Interviewer: The site on this restriction endonuclease, from an unclassified member of Candidatus Omnitrophota, is mostly the side of a helix, where greasy side chains lie among polar and charged ones. How does a small protein cover the former while giving the latter suitable partners?

Designer: That is the problem facing this 67-residue minibinder. Every structure and binding outcome here comes from prediction, and none from measurement.

Interviewer: The target sequence is: MNPDMVAEQTTLLEVKSKVISVLQKLYRNDAILFERNNRKGLCERALVFRFGLYLQGAFPDYFVDCDFNSHSRDGRTFSGKPIPNRDGTTTDRFVDIIVHKRGLSGLDSDFICFEIKKWNNTNTKAAEKDQNNLRILTSEYGYKYGFYLILGRSLNSTQWAIYGRNGYFEPKRAVL

The starting binder is: MSDVELLEVLIKALEILKELASDISDDEDDELTFEIYDIILILYEIIIKVMKEIKKQQKEEKKKKKN

Predicted structure:
Amino acid sequence: MNPDMVAEQTTLLEVKSKVISVLQKLYRNDAILFERNNRKGLCERALVFRFGLYLQGAFPDYFVDCDFNSHSRDGRTFSGKPIPNRDGTTTDRFVDIIVHKRGLSGLDSDFICFEIKKWNNTNTKAAEKDQNNLRILTSEYGYKYGFYLILGRSLNSTQWAIYGRNGYFEPKRAVL
Amino acid sequence: MSDVELLEVLIKALEILKELASDISDDEDDELTFEIYDIILILYEIIIKVMKEIKKQQKEEKKKKKN
């Protein structure tokens, strides 16, 4: 096994363990957000906020921002990253959460992006769009990892798909 | 036991603990299940430490071969 692959596997494993620890805090501390009577849309945004809060604690050397898609070049900040659709059109796109260093670009500034869905979100077209966003952000825009998180009713039923640079992809599987 | 052999054992232990958490969990996690998750996270930390030690040993072996 070459040393660059070992270093890449170690970094991904560190990120995975931090994400799992964040998920554990979410399920342990915020159980009420998972109760059956909560509205689908309201609970999802609350879950995303709580996840981001705990994620900031896990990555203290980065900024964790929600609904964020800015690009800095030549000292100016632009909203939206133009991501091409399969039909050749482009759309500015936001992901639920990013882990990055603000106002910079390049390999060390864009670290992780997240799309987060609740277990009862059945919109397959939106799911495909969100996953394509993560693929593009990691393959074209320099994010090292993209996590597509499907929050289950418990940590044990939570799944992820993981995108990385150079077409790296882990298909959907249980986080545990 | 070598560090590589240790890593292999730790990875097997991790998979066993993940299966245990799956077997005892239901729609709602209880405190026992969260305690198993705590152990899984500790095991991740240990695995990462062992991987870093293996990397250090590989760098040292590379230096010896150059000399």

How do they meet?

Designer: In the model, the binder's second helix lies along the target helix, from around target R28 back to Q9. The binder's first helix and connecting loop reach target loop residues S154 to N156 and L176. Each candidate is compared with the reference, meaning the best design so far.

Interviewer: Is this binder predicted to be improved by E31W?

Designer: It appears not; predicted binding worsens greatly. Binder E31, early in the second helix, forms a salt bridge with target R28. With tryptophan there, the model cannot place the binder reliably. Losing the charge pair may be responsible, as may the bulky ring. The reference stays as it is.

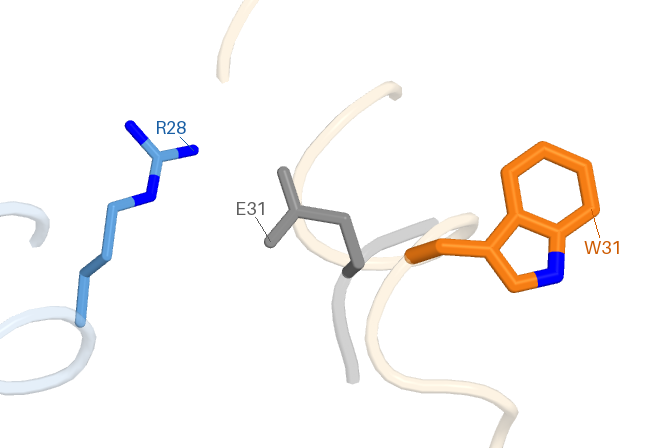
Binder change E31W beside target R28, with the old side chain in gray, the new one in orange and target residues in blue. The close-ups each come from a single predicted structure, whose polar contacts are dashed; the description keeps to bonds found in a majority of the models.

Interviewer: Is D38E expected to be affinity-enhancing or affinity-reducing?

Designer: Expected to be reducing. Binder D38, in the second helix, hydrogen-bonds to target Q24 and pairs with target R28. Glutamate keeps the salt bridge but loses the hydrogen bond, so its extra carbon probably puts the acid out of position to serve both. In the binder's loop, S25 gains a hydrogen bond to target N156, while D29 loses its bond to the backbone of target L155. Aspartate stays.

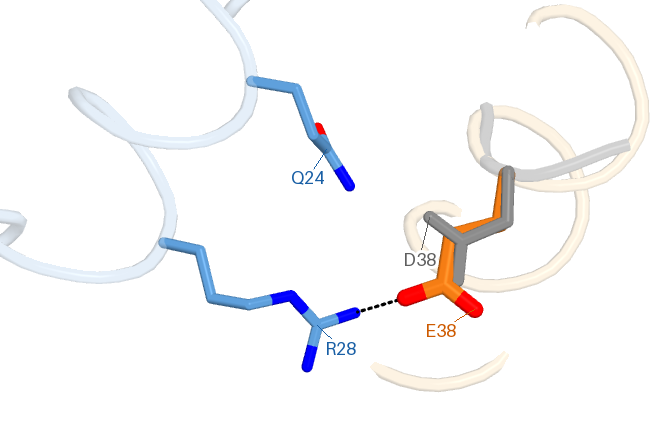
Binder change D38E with target Q24 and R28.

Interviewer: If the reference acquires I48F, which direction would predicted binding move?

Designer: Downward, most likely, and a long way. Binder I48, midway along the second helix, rests against target L13 and E14. The phenylalanine candidate has no dependable bound structure. Both side chains are hydrophobic, so I infer that a flat ring suits this spot less well than isoleucine's compact, branched shape.

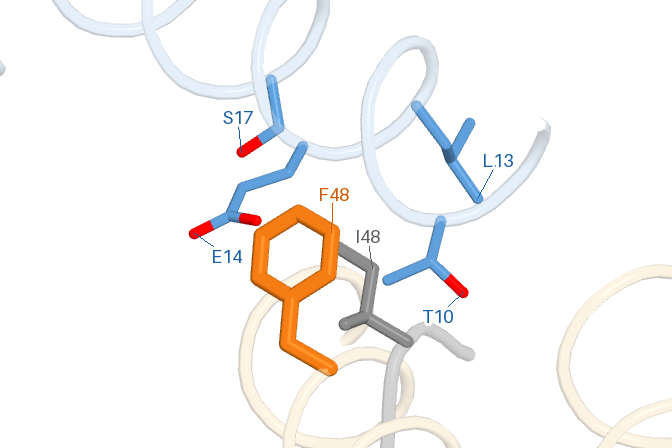
Binder change I48F with target T10, L13, E14 and S17.

Interviewer: Does Y44F weaken the modelled interaction between binder and target?

Designer: Yes, it weakens it in the prediction. Binder Y44, a helical turn before I48, lies across target L13, S17 and I20, and phenylalanine touches the same residues. The contacts therefore don't explain the loss. The hydroxyl may suit a partly polar environment, but it has no identified hydrogen bond to the target. Tyrosine remains.

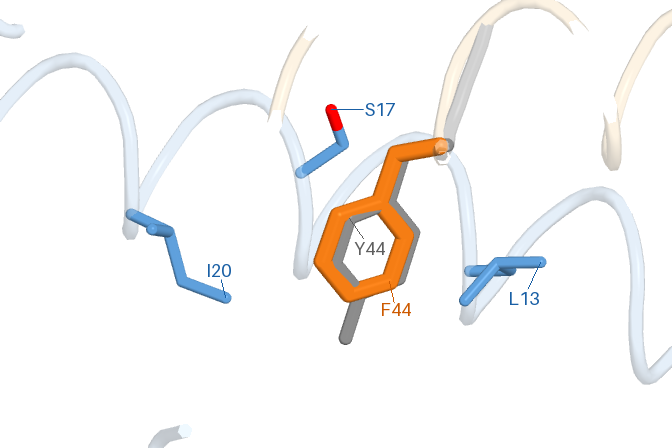
Binder change Y44F with target L13, S17 and I20.

Interviewer: Hypothetically, would Q58M make this binder worse or better at binding?

Designer: Better, by the prediction. Binder Q58, toward the far end of the second helix, has no persistent contact with the target. Methionine settles against target N2, P3 and V6. Its flexible, nonpolar chain plausibly covers the proline and valine more comfortably than an amide can, extending the interface to the target's N-terminus. This candidate becomes the reference.

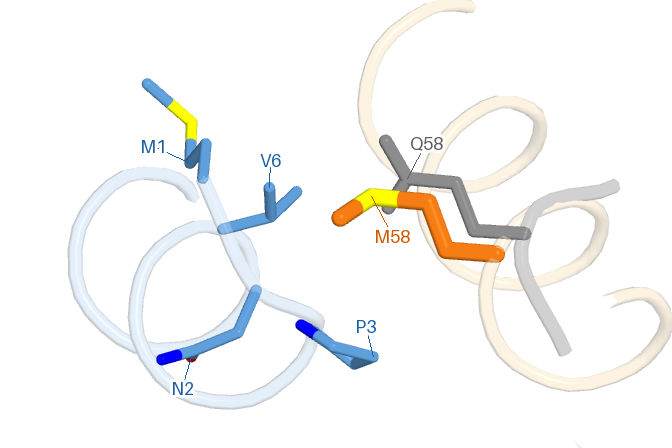
Binder change Q58M with target M1, N2, P3 and V6.

Interviewer: Does I48E improve this binder in the prediction?

Designer: It appears not; computed binding is much worse. Isoleucine's contacts with target L13 and E14 give way to a complex the model cannot settle on. Glutamate would put a negative charge beside a leucine and another acid, so poor burial and repulsion are both plausible causes. The reference keeps I48.

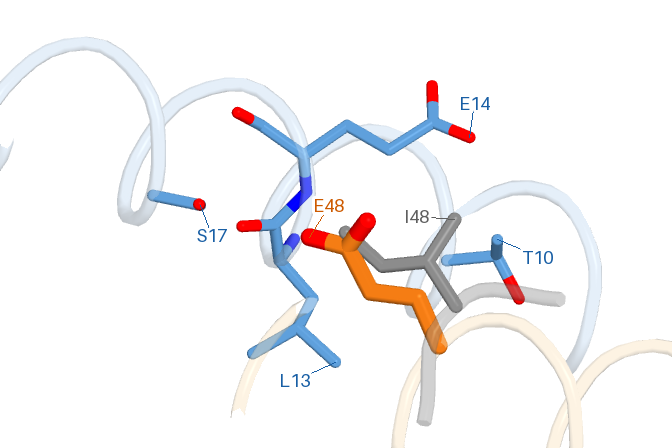
Binder change I48E with target T10, L13, E14 and S17.

Interviewer: Would you expect L41F to enhance affinity or reduce it?

Designer: I would expect it to reduce affinity sharply. Binder L41 sits in the middle of the second helix's binding face, against target I20 and S21. With phenylalanine, no trustworthy docked arrangement emerges. The space between the helices may fit leucine well and leave little room for a rigid ring, so leucine is retained.

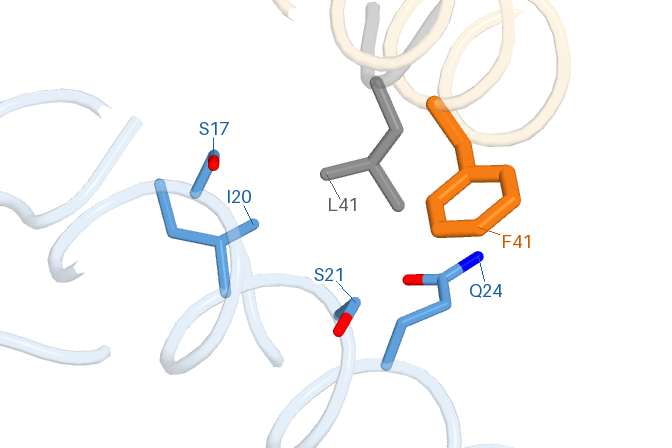
Binder change L41F with target S17, I20, S21 and Q24.

Interviewer: Suppose the reference takes on Y44D. Which way does predicted binding go?

Designer: Steeply downward, most likely. Tyrosine spreads over target L13, S17 and I20, whereas the aspartate candidate has no reliable placement. A short, charged side chain presumably cannot cover that leucine and isoleucine, and would be costly to shield from water. Phenylalanine's milder loss at this position suggests that the ring supplies much of tyrosine's value.

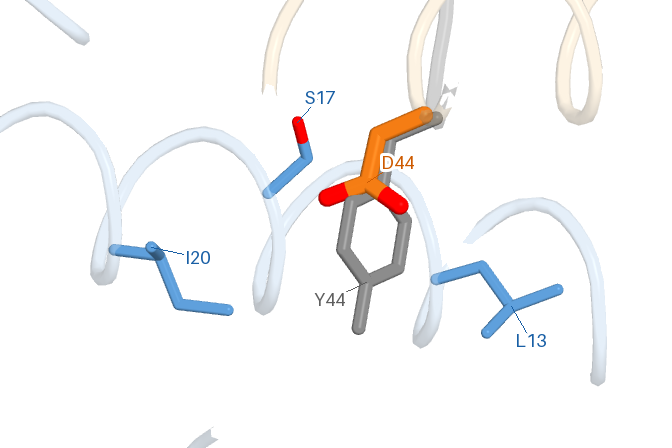
Binder change Y44D with target L13, S17 and I20.

Interviewer: Is M58N predicted to weaken the interaction?

Designer: Yes, the modelled interaction weakens severely. Methionine's contacts with target N2, P3 and V6 vanish, and asparagine finds no lasting replacement. Like the original glutamine, it seems too polar for this patch, and it is shorter still. The distant salt bridge between binder E31 and target R28 also disappears, so the damage may not be purely local. M58 stays.

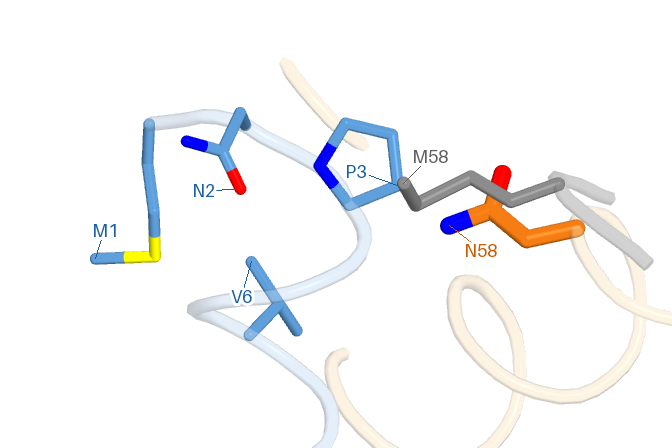
Binder change M58N with target M1, N2, P3 and V6.

Interviewer: Would S25F make for a worse binder or a better one?

Designer: Worse, as modelled. In the current reference, S25 in the binder's connecting loop sits against target N156 and hydrogen-bonds to it. Phenylalanine cannot make that bond and only grazes the asparagine. Binder Y37 also loses contact with target Q24. A small polar residue seems the better match for this polar neighbor, and serine is kept.

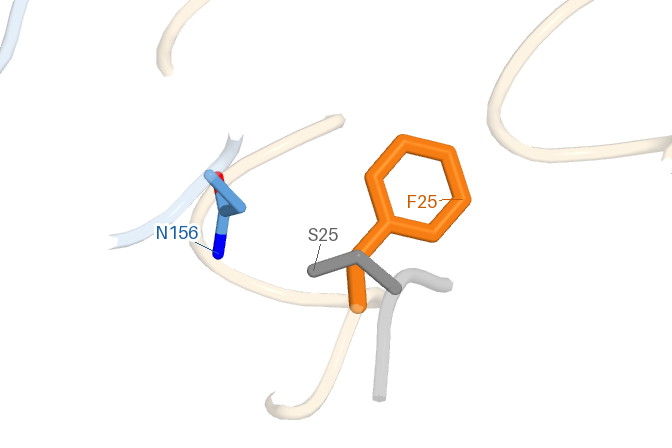
Binder change S25F with target N156.

Interviewer: Is the binder's predicted affinity improved by K18V?

Designer: It appears not; essentially nothing changes. Binder K18, in the first helix, touches target L176, and so does valine. Lysine probably offers the leucine its hydrocarbon stem, a role valine can fill without a charge. With no clear gain, the reference keeps lysine.

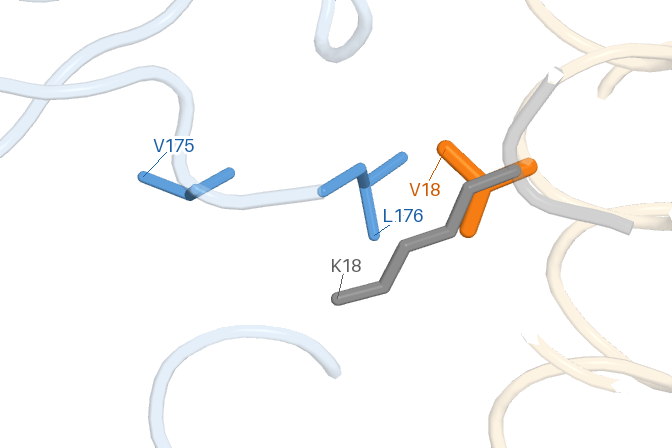
Binder change K18V with target V175 and L176.

Interviewer: Is K55E expected to be enhancing or reducing for affinity?

Designer: Expected to be enhancing. Binder K55, a turn before M58, touches target A7, while glutamate reaches both V6 and A7. The wider contact may help. No salt bridge to the target appears, although an acid could also ease repulsion within this lysine-rich end of the binder. The new reference carries K55E along with Q58M.

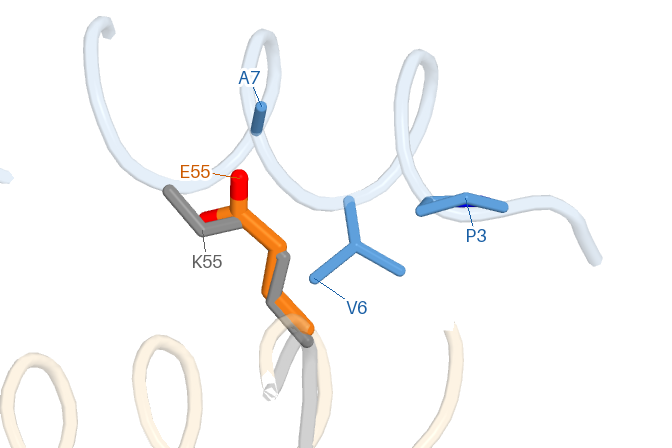
Binder change K55E with target P3, V6 and A7.

Interviewer: In a hypothetical where the reference acquires I48W, where does binding move?

Designer: Downward, the prediction says. Isoleucine touches target L13 and E14; tryptophan keeps E14 but trades L13 for T10. Binder K52 also loses its salt bridge with target E14. The ring seems to miss the leucine and disturb a neighboring charge pair. Tryptophan does retain a bound structure where the smaller phenylalanine does not, albeit in a different reference, so size alone is an incomplete explanation. Isoleucine stays.

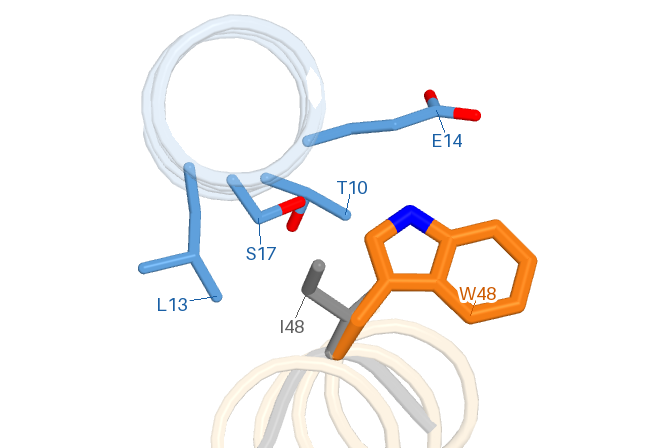
Binder change I48W with target T10, L13, E14 and S17.

Interviewer: Does L41E weaken the computed interaction?

Designer: Yes, it is predicted to weaken it greatly. Leucine touches target I20 and S21, but glutamate holds on to S21 alone. That probably leaves the isoleucine poorly covered and introduces a charge into a sheltered spot. Taken with L41F, it suggests that this position needs both nonpolar character and a suitable shape.

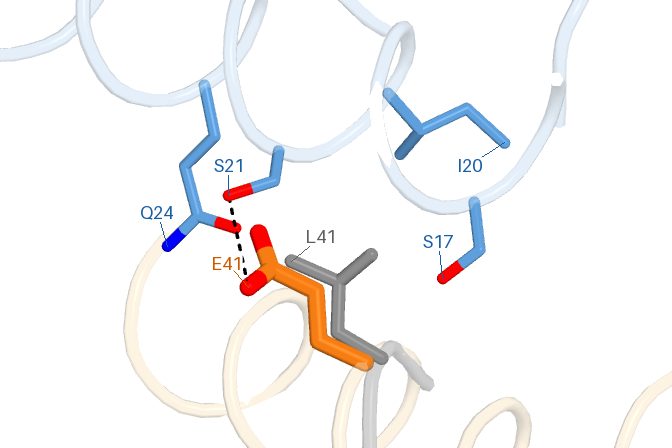
Binder change L41E with target S17, I20, S21 and Q24.

Interviewer: Hypothetically, is the binder worse or better with K59G?

Designer: Worse, according to the model. Binder K59, near the end of the second helix, leans on target P3, and glycine has no side chain to maintain that contact. Binder E55 gains a hydrogen bond to target T10, which evidently does not compensate. Glycine also tends to destabilize helices, which may add to the loss. Lysine remains.

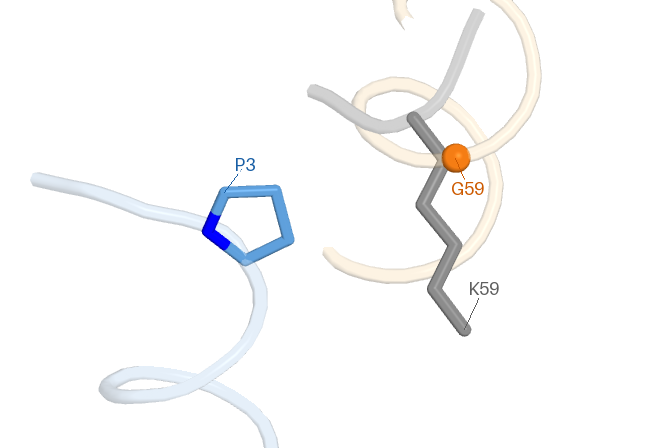
Binder change K59G with target P3.

Interviewer: Is this binder improved by E55Q?

Designer: It appears not; predicted binding worsens. Glutamate touches target V6 and A7, while glutamine, like the original lysine, touches only A7. Since glutamine is almost the same size as glutamate, the negative charge probably matters, perhaps by positioning the side chain or stabilizing the binder's helix. The reference keeps E55.

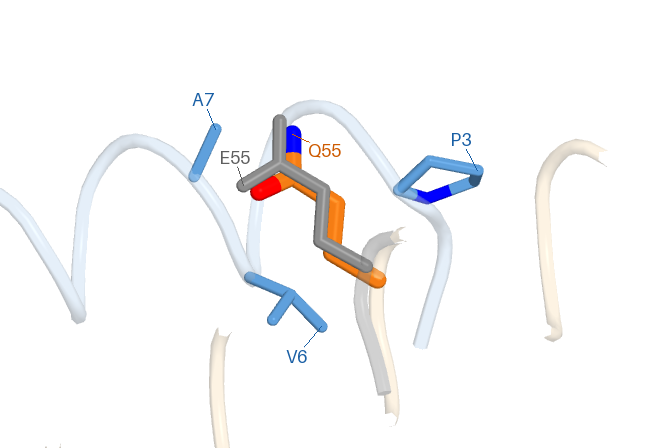
Binder change E55Q with target P3, V6 and A7.

Interviewer: Should L17A be affinity-enhancing or affinity-reducing?

Designer: Expected to be neither. Binder L17 is in the first helix, and neither it nor alanine makes sustained contact with the target. Alanine is comfortable in helices, and the smaller side chain appears to be tolerated. The change is not carried forward.

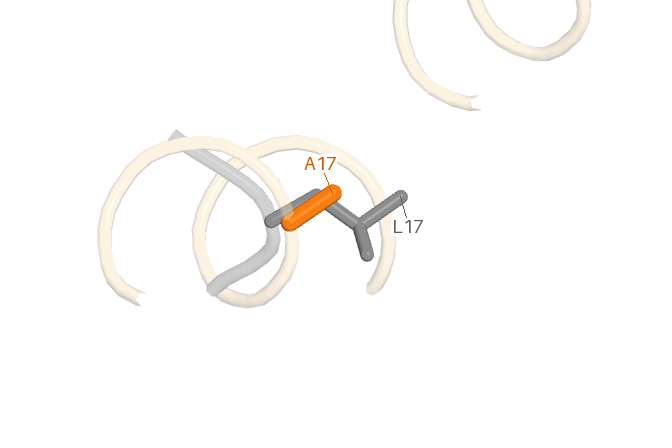
Binder change L17A, with no target residue near enough to be drawn.

Interviewer: Which design comes out best overall?

Designer: The one carrying Q58M and K55E. It is predicted to bind far better than the starting design, with a confidently modelled interface. Its sequence is: MSDVELLEVLIKALEILKELASDISDDEDDELTFEIYDIILILYEIIIKVMKEIEKQMKEEKKKKKN

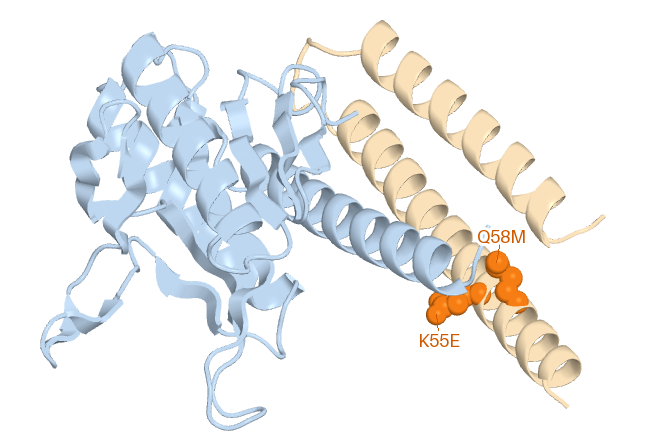
The whole final complex, with the target in pale blue, the binder in pale orange and the side chains that differ from the start as orange spheres.

Interviewer: What, then, does this target want from a binder?

Designer: The predictions favor a long helix with a closely fitted hydrophobic middle: binder L41 against target I20, Y44 across L13, S17 and I20, and I48 against L13 and E14. Around target Q24 and R28, they favor acids, with binder E31 pairing with the arginine and the shorter D38 serving both residues. Binder F34, Y37, M51 and K52 also line the interface, though no candidate tests them.

At the target's N-terminal end, the predictions favor flexible, nonpolar M58 over target P3 and V6, negatively charged E55 beside V6 and A7, and a side chain at binder position 59 that reaches P3. In the binder's loop, they prefer small, polar S25 beside target N156, while binder positions 17 and 18 tolerate the substitutions tried.

What they disfavor is an acid at binder positions 41, 44 or 48, an aromatic ring at 25, 31, 41 or 48, an amide at 55 or 58, and glycine at 59. Even lengthening D38 or removing the hydroxyl of Y44 carries a predicted cost.